Biochemist: The site on this target, the UPF0246 protein GQR93_07610 from Bacillota, mixes hydrophobic side chains with charged ones across helices and loops. How can a nanobody cover the first while satisfying the second?

The target sequence is MKLIISPAKKMVTNLNDFEVKDLPIYLRASQKLLKAMQELTYADAQALWHTSDKLTKTNYDQLQKMELTSRLTPAVLSFTGIQYQYMAPDILTAPALNYIQENLRILSGLYGILKPFDGVVPYRLEMQAHIPLVGMKNLYSFWGDRLYQSLNINKEPIINLASREYSKAIIPFLKPNDIFIDVVFGHLVNGQLKTRATLAKMARGEMVRFIAENQLTMVEDIKRFDSPNYVFDLKRSTAKKLVFIEKTNRSNK

The starting nanobody is DVQLVESGGGSVQAGGSLRLSCAASGKTDLIGSMGWFRQAPGKEREGVAAGAFFSGRTYYADSVKGRFTVSLDNAENTVYLQMNSLKPEDTALYYCAASDRDGPFKLSPSEFDYWGQGTQVTVSS

Computed backbone of the complex, before any changes:
Amino acid sequence: MKLIISPAKKMVTNLNDFEVKDLPIYLRASQKLLKAMQELTYADAQALWHTSDKLTKTNYDQLQKMELTSRLTPAVLSFTGIQYQYMAPDILTAPALNYIQENLRILSGLYGILKPFDGVVPYRLEMQAHIPLVGMKNLYSFWGDRLYQSLNINKEPIINLASREYSKAIIPFLKPNDIFIDVVFGHLVNGQLKTRATLAKMARGEMVRFIAENQLTMVEDIKRFDSPNYVFDLKRSTAKKLVFIEKTNRSNK
Amino acid sequence: DVQLVESGGGSVQAGGSLRLSCAASGKTDLIGSMGWFRQAPGKEREGVAAGAFFSGRTYYADSVKGRFTVSLDNAENTVYLQMNSLKPEDTALYYCAASDRDGPFKLSPSEFDYWGQGTQVTVSS
């Protein structure tokens, strides 16, 4: 059983606490993207990032100095968004760390796909960015079916905990017999399922930890996920979609 | 849309040397690594060596370590195999292979996406 998750925009370098175990599998492709980004004008780079002049200046200077092979941090410890805070990879047990290394994949605009302990450097490149790099209109065209192929979906279920921006790199290549299961955290507004983005990111992180700490191998067991904010909703779920609904009368957990 | 063309095969006496080369053409933008496999008559295809263009990592079968050296030309999308101290057991059809991945490799055929037609290496005693 494989899990896919999104990256985060914010990243840190940490050289001290955890070993890098491998390199990203598409590093030559990542190097071509990096070189193309380094050749952007300041104006084009600012348009790419949609950032203020102050932040663009900092990002542009850092971009010119980036090297993919030095000062590496394990990917799962480099991303710092709320999803990663609630996954809390730095406090997982040794069995859970081994579980995520084997079963968790992080989707990335720059690297394509990452194992948790692949060595990365901080970068700013969203999958939905429109960059005419190496003759391609966007990153979805650049990556093609490579991310789908690397997941080996035909041999095991894929649990989608990624945002739509990132899962769109996989979904167009799914075959009819593939087992690809969406996990949705939402609430009802006038009978319509809606998402609270921050709570959903927290729950995705907690779900990764729950699956890893319990060494889950069966999709059915994911339904037992227990969260202060969410409960499994059988009525709205299907074989390909697991729905968790916000609790209406919250209790302390 | 990747084509691999091997060259440098031939006949040589035991203890001799040969250098194989393989150039990739077509959609080479995302080829991460290239390598060599071989198949002797009556045997299964086996991995010999591979190298990654960006990381520079190399991988060798135990039977060829110390005798064979794989090297890469990033600008030309080309892999070389320098074969020294050749033995009659090295006689085989040598295939070039390429992968979109940078590694790591166990040198299994299933790890490689593109294949050449092969070049014959014959080592006489």

Structural biologist: Every structure and outcome here comes from computation, not from an assay. Numbering is sequential along each chain. Edited residues belong to the nanobody, and the residues they contact belong to the target. Each variant is compared with the working design, the best so far.

Biochemist: Take Arg57Ala with Arg101Val. Arg57 in CDR2 forms a salt bridge with Asp22 and lies against Leu23, while Arg101 in CDR3 rests on Tyr26. Briefly, the predicted effect on binding?

Structural biologist: Impairs it severely. No reliable pose emerges. Shortening both arginines may remove too much reach and charge, but their effects cannot be separated.

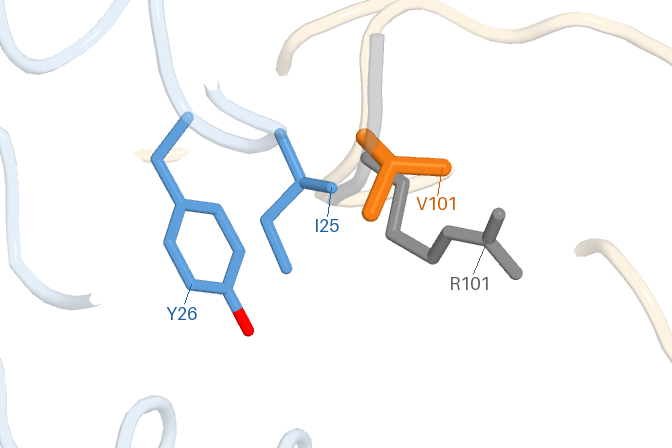
Arg101Val is shown near Ile25 and Tyr26, with the old side chain gray, the new one orange and target residues blue. The close-ups each come from a single predicted structure, whose polar contacts are dashed; the text follows the consensus of the predictions, so the two can differ.

Biochemist: Leu30 in CDR1 nestles against Ala29, Phe142 and Arg146, and Phe53 in CDR2 against Arg28. Is Leu30Gln with Phe53Gln expected to enhance or reduce affinity?

Structural biologist: Expected to reduce it greatly, again without a credible pose. Polar amides probably substitute poorly for hydrophobic packing at one or both positions.

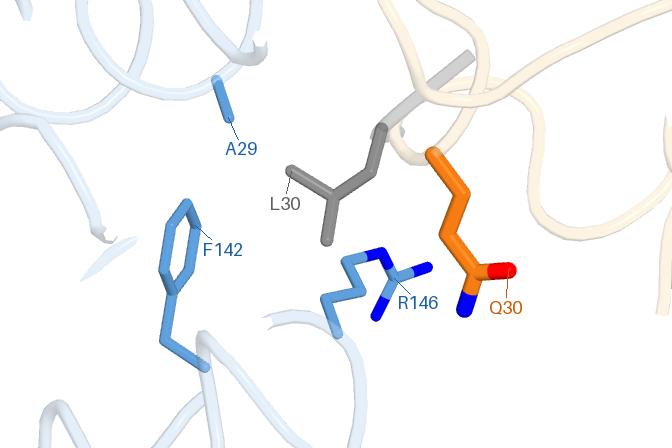
Leu30Gln is overlaid on the earlier pose beside the target's Ala29, Phe142 and Arg146.

Biochemist: Asp29 in CDR1 holds Lys32 through a salt bridge and a backbone hydrogen bond. What is expected of Asp29Gly with Arg101His, at the Tyr26 contact?

Structural biologist: Probably diminished binding. His101 lies against Ile25 and Tyr26, and the nanobody gains contacts with Arg146. However, Gly29 only grazes the target and Arg57 loses its partners. The lost charge pairs may outweigh the gains.

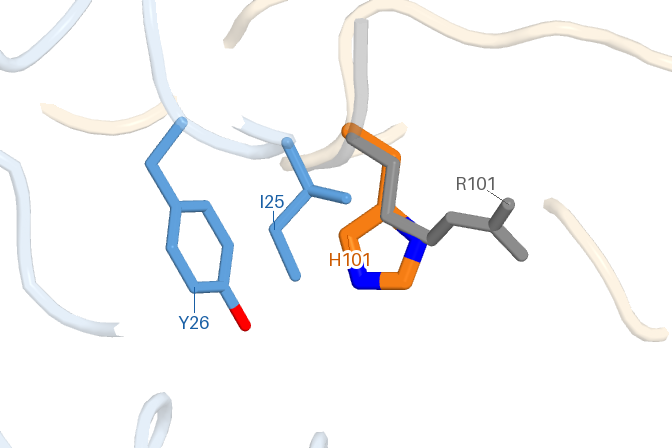
Arg101His is shown with the target's Ile25 and Tyr26.

Biochemist: Ile31 in CDR1 makes a backbone hydrogen bond to Arg28. Phe54 in CDR2 covers Leu27, Arg28, Gln31, Leu68 and Thr69. Ile31Leu with Phe54Val, and predicted binding?

Structural biologist: Improves it, so both enter the working design. Leu31 keeps the hydrogen bond, Val54 covers just Leu27 and Arg28, and the nanobody's Leu30 trades Arg146 for Lys32. A smaller residue may let the loops settle better, though neither edit is isolated.

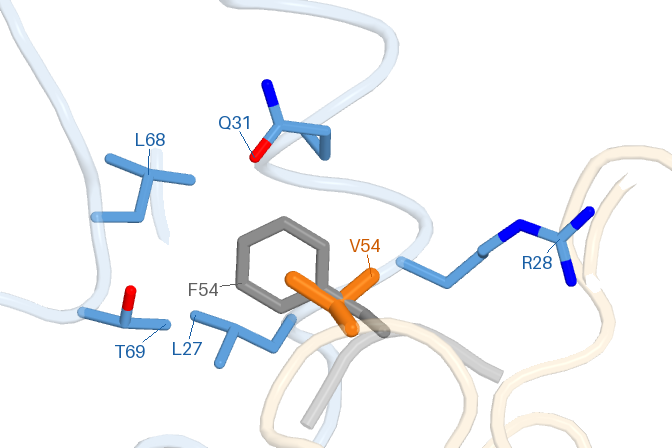
Phe54Val is shown among the target's Leu27, Arg28, Gln31, Leu68 and Thr69.

Biochemist: Asp100 in CDR3 initially pairs with Arg146, but now only brushes it, Ile25 and Tyr26. Is Asp100Glu expected to raise or lower affinity?

Structural biologist: Expected to raise it, and the edit is kept. Glu100 restores the salt bridge, presumably because its extra methylene brings the carboxylate within reach of Arg146.

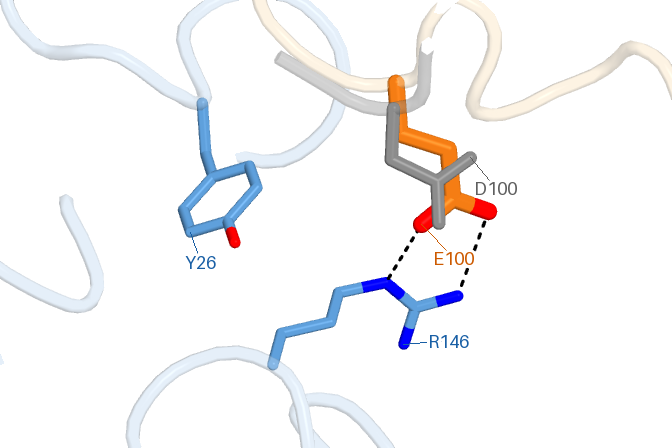
Asp100Glu is shown with the target's Tyr26 and Arg146.

Biochemist: Asp102 in CDR3 hydrogen-bonds backbone to backbone with Ile25, bonds to the main chain of Leu27 and Arg28, and leans on Leu27. What is the expected outcome of Asp102Glu?

Structural biologist: Probably unchanged binding, so Asp102 stays. Glu102 retains the Ile25 bond and Leu27 packing and reaches Leu23, but drops the other hydrogen bonds. Arg57 also loses its salt bridge. Gains and losses may cancel.

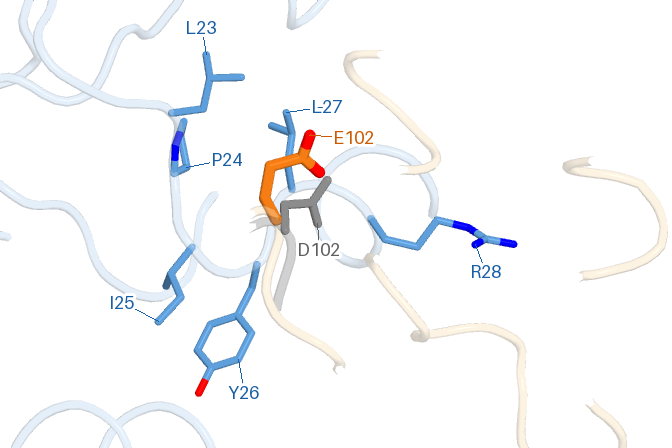
Asp102Glu is shown along the target's stretch from Leu23 to Arg28.

Biochemist: In the working design, Arg57 still engages Asp22 and Leu23. Arg57Asn and predicted binding?

Structural biologist: Impairs it. Asn57 hardly reaches Leu23 and makes no salt bridge, suggesting that arginine's length and positive charge suit this spot.

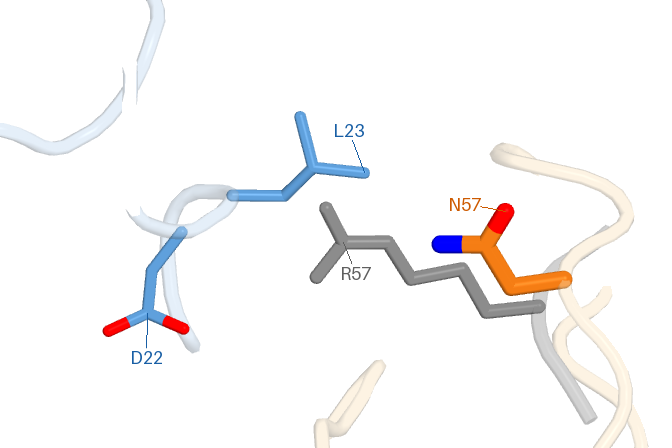
Arg57Asn is shown with the target's Asp22 and Leu23.

Biochemist: Consider Asp102Glu, at that same backbone contact, with Ser108Glu, at a CDR3 position lacking any lasting contact. Is the pair expected to enhance or reduce affinity?

Structural biologist: Expected to do neither, and it is not kept. Glu102 lies along Leu23, Ile25 and Leu27, while Glu108 finds no partner, which may be why its charge adds nothing.

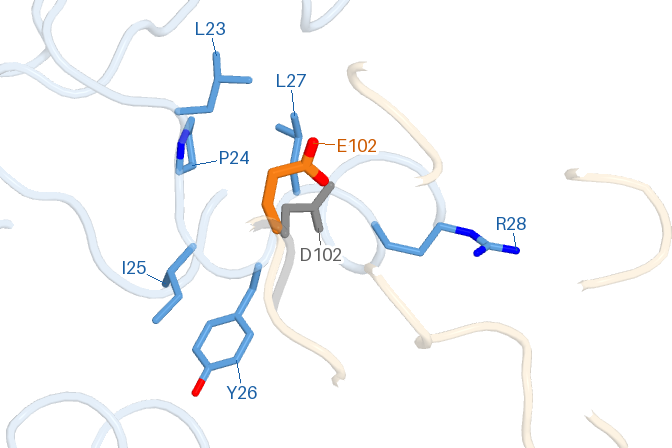
Asp102Glu is shown beside target residues Leu23 through Arg28.

Biochemist: Ser33 in CDR1 has no stable contact, and Phe53 now only skims Arg28. What is expected of Ser33Ala with Phe53Thr?

Structural biologist: Probably diminished binding. Ala33 stays clear of the target and Thr53 still skims Arg28, so their own contacts explain little. Arg57 loses its salt bridge, perhaps through altered loop support.

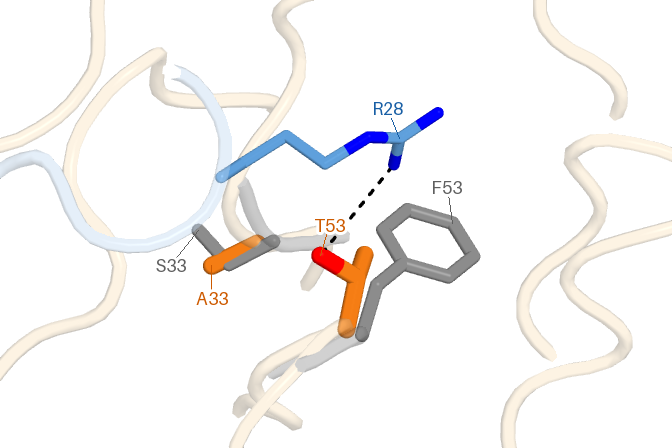
Phe53Thr and Ser33Ala are shown near the target's Arg28.

Biochemist: Now pair Asp102Glu, beside Ile25 and Leu27, with Leu107Ile, another CDR3 position without steady contact. The prediction for binding?

Structural biologist: Improves it, and both are carried forward. Glu102 fits against Leu23, Ile25 and Leu27 with its backbone bond intact, and Arg101 rests on Ile25. Since Asp102Glu alone is neutral, Leu107Ile seems to matter, by itself or in combination. It makes no steady contact, so an effect on loop shape is only a guess.

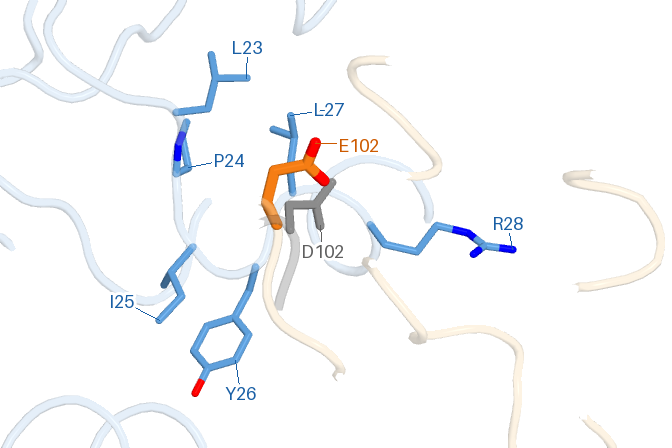
Asp102Glu is shown against the target segment spanning Leu23 to Arg28.

Biochemist: Arg101 sits on Ile25, while Pro104 in CDR3, initially against Asp22, now has no persistent contact. Is Arg101Gln with Pro104His expected to raise or lower affinity?

Structural biologist: Expected to lower it. Gln101 still meets Ile25, and His104 grazes Asp22 and Ile25. The contacts offer no explanation, though losing proline's rigidity or arginine's charge could contribute.

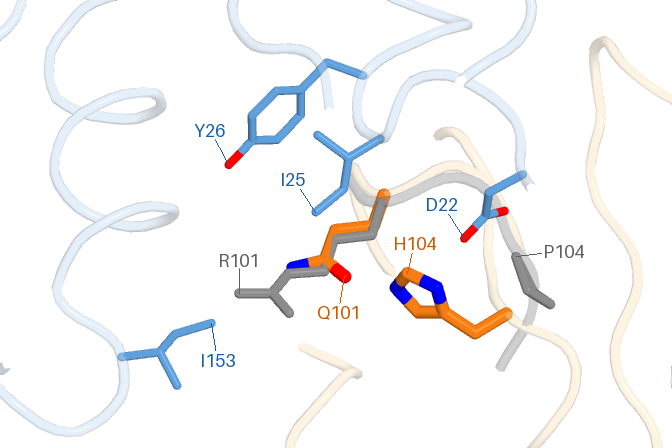
Arg101Gln and Pro104His are shown with the target's Asp22, Ile25, Tyr26 and Ile153.

Biochemist: Leu31 has its backbone bond to Arg28, and Glu102 lines Leu23, Ile25 and Leu27. What is the expected outcome of Leu31Tyr with Glu102Gln?

Structural biologist: Probably much weaker binding. Both backbone bonds survive, and Gln102 gives up only its Ile25 packing, which seems too little to explain the drop. Tyrosine's bulk or the missing negative charge might be responsible.

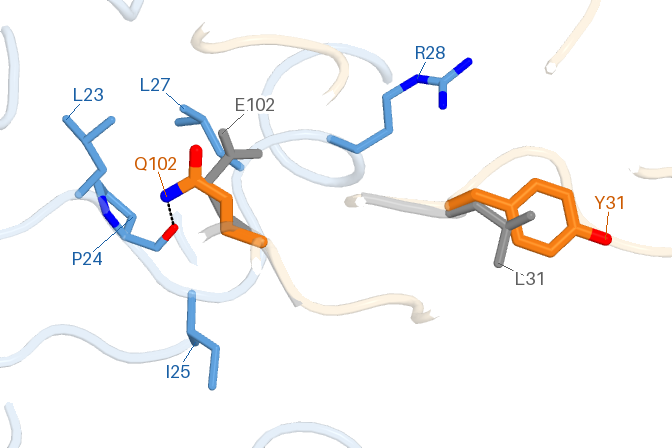
Glu102Gln and Leu31Tyr are shown with the target's Leu23, Ile25, Leu27 and Arg28.

Biochemist: Asp29 pairs with Lys32, and Leu30 fits against Ala29, Lys32 and Phe142. Asp29Glu with Leu30Ile, and predicted binding?

Structural biologist: Impairs it severely. Glu29 merely brushes Lys32, Ile30 only grazes Arg146, and Glu100 loses its salt bridge. Isoleucine branches closer to the backbone and may fit this patch poorly, but the pair alone cannot establish that.

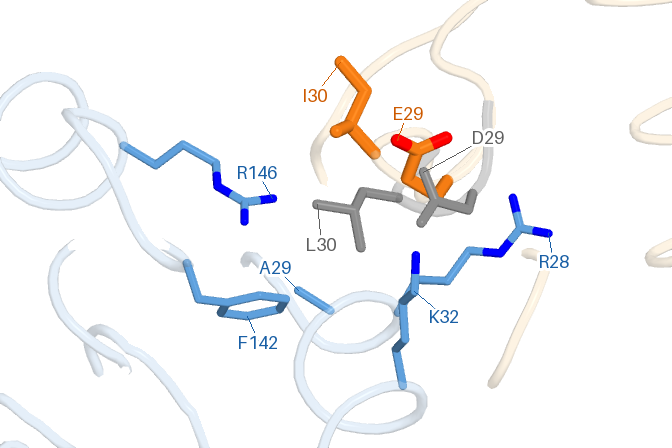
Leu30Ile and Asp29Glu are shown with the target's Ala29, Lys32, Phe142 and Arg146.

Biochemist: With Leu30 on that patch and Arg57 on Asp22 and Leu23, is Leu30Met with Arg57Ser expected to enhance or reduce affinity?

Structural biologist: Expected to reduce it. Met30 covers Ala29, Phe142 and Arg146, whereas Ser57 has no steady partner. Given the Arg57Asn result, losing arginine could suffice, leaving methionine's effect uncertain.

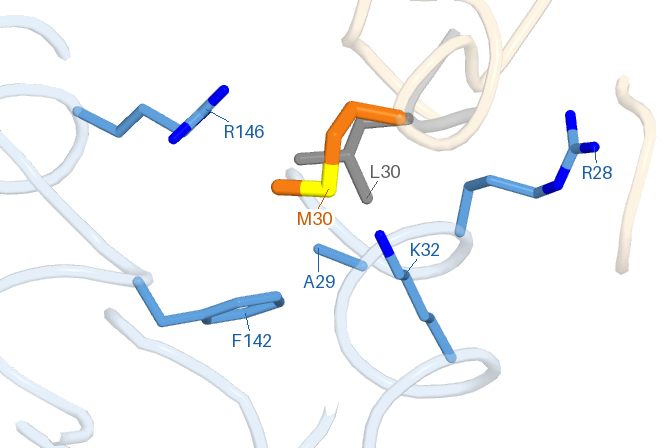
Leu30Met is shown with the target's Ala29, Lys32, Phe142 and Arg146.

Biochemist: What is expected of Asp29Glu alone, at the Lys32 salt bridge?

Structural biologist: Probably unchanged binding, so Asp29 remains. Glu29 keeps the bridge, suggesting that either acid serves. This points to Leu30Ile, alone or in combination, as the cause of that pair's large decline.

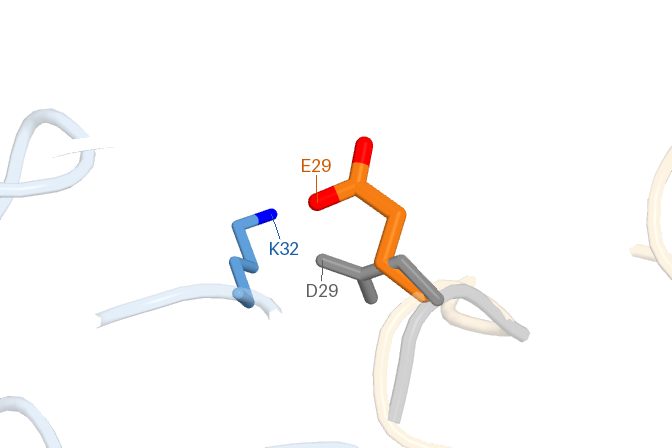
Asp29Glu is shown with the target's Lys32.

Biochemist: Which design is best overall?

Structural biologist: The one carrying Ile31Leu, Phe54Val, Asp100Glu, Asp102Glu and Leu107Ile. It is predicted to bind far better than the start, with a confidently modelled interface.

Its sequence is DVQLVESGGGSVQAGGSLRLSCAASGKTDLLGSMGWFRQAPGKEREGVAAGAFVSGRTYYADSVKGRFTVSLDNAENTVYLQMNSLKPEDTALYYCAASEREGPFKISPSEFDYWGQGTQVTVSS

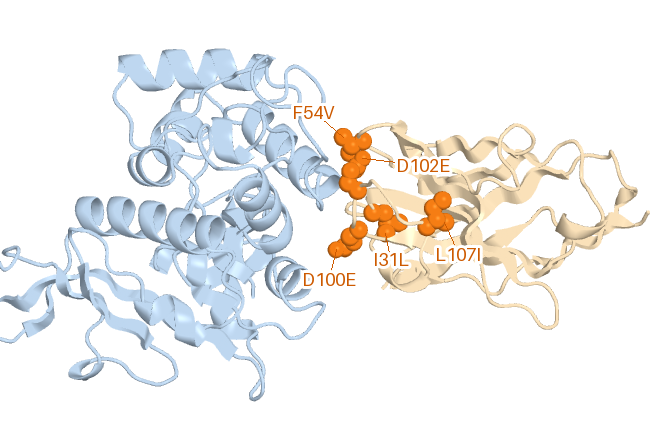
The final complex shows the target in pale blue, the nanobody in pale orange and the changed side chains as orange spheres.

Biochemist: So what does this target want from a binder?

Structural biologist: The predictions favor complementary charges with enough reach: Arg57 for the target's Asp22, Glu100 for its Arg146, and either acid at 29 for its Lys32. They favor Leu30 on the patch around Phe142, and Phe53 and compact Val54 against Arg28, which also hydrogen-bonds to the nanobody's Leu31 and framework Asn77. In CDR3, Arg101 and Glu102 meet the target's Ile25, with Glu102 favored alongside Ile107.

They argue against short, neutral residues at 57 and probably isoleucine at 30. Glutamine at 30, polar residues at 53, replacements of Arg101, and Tyr31 with Gln102 also look unfavorable, though that evidence comes only from paired edits.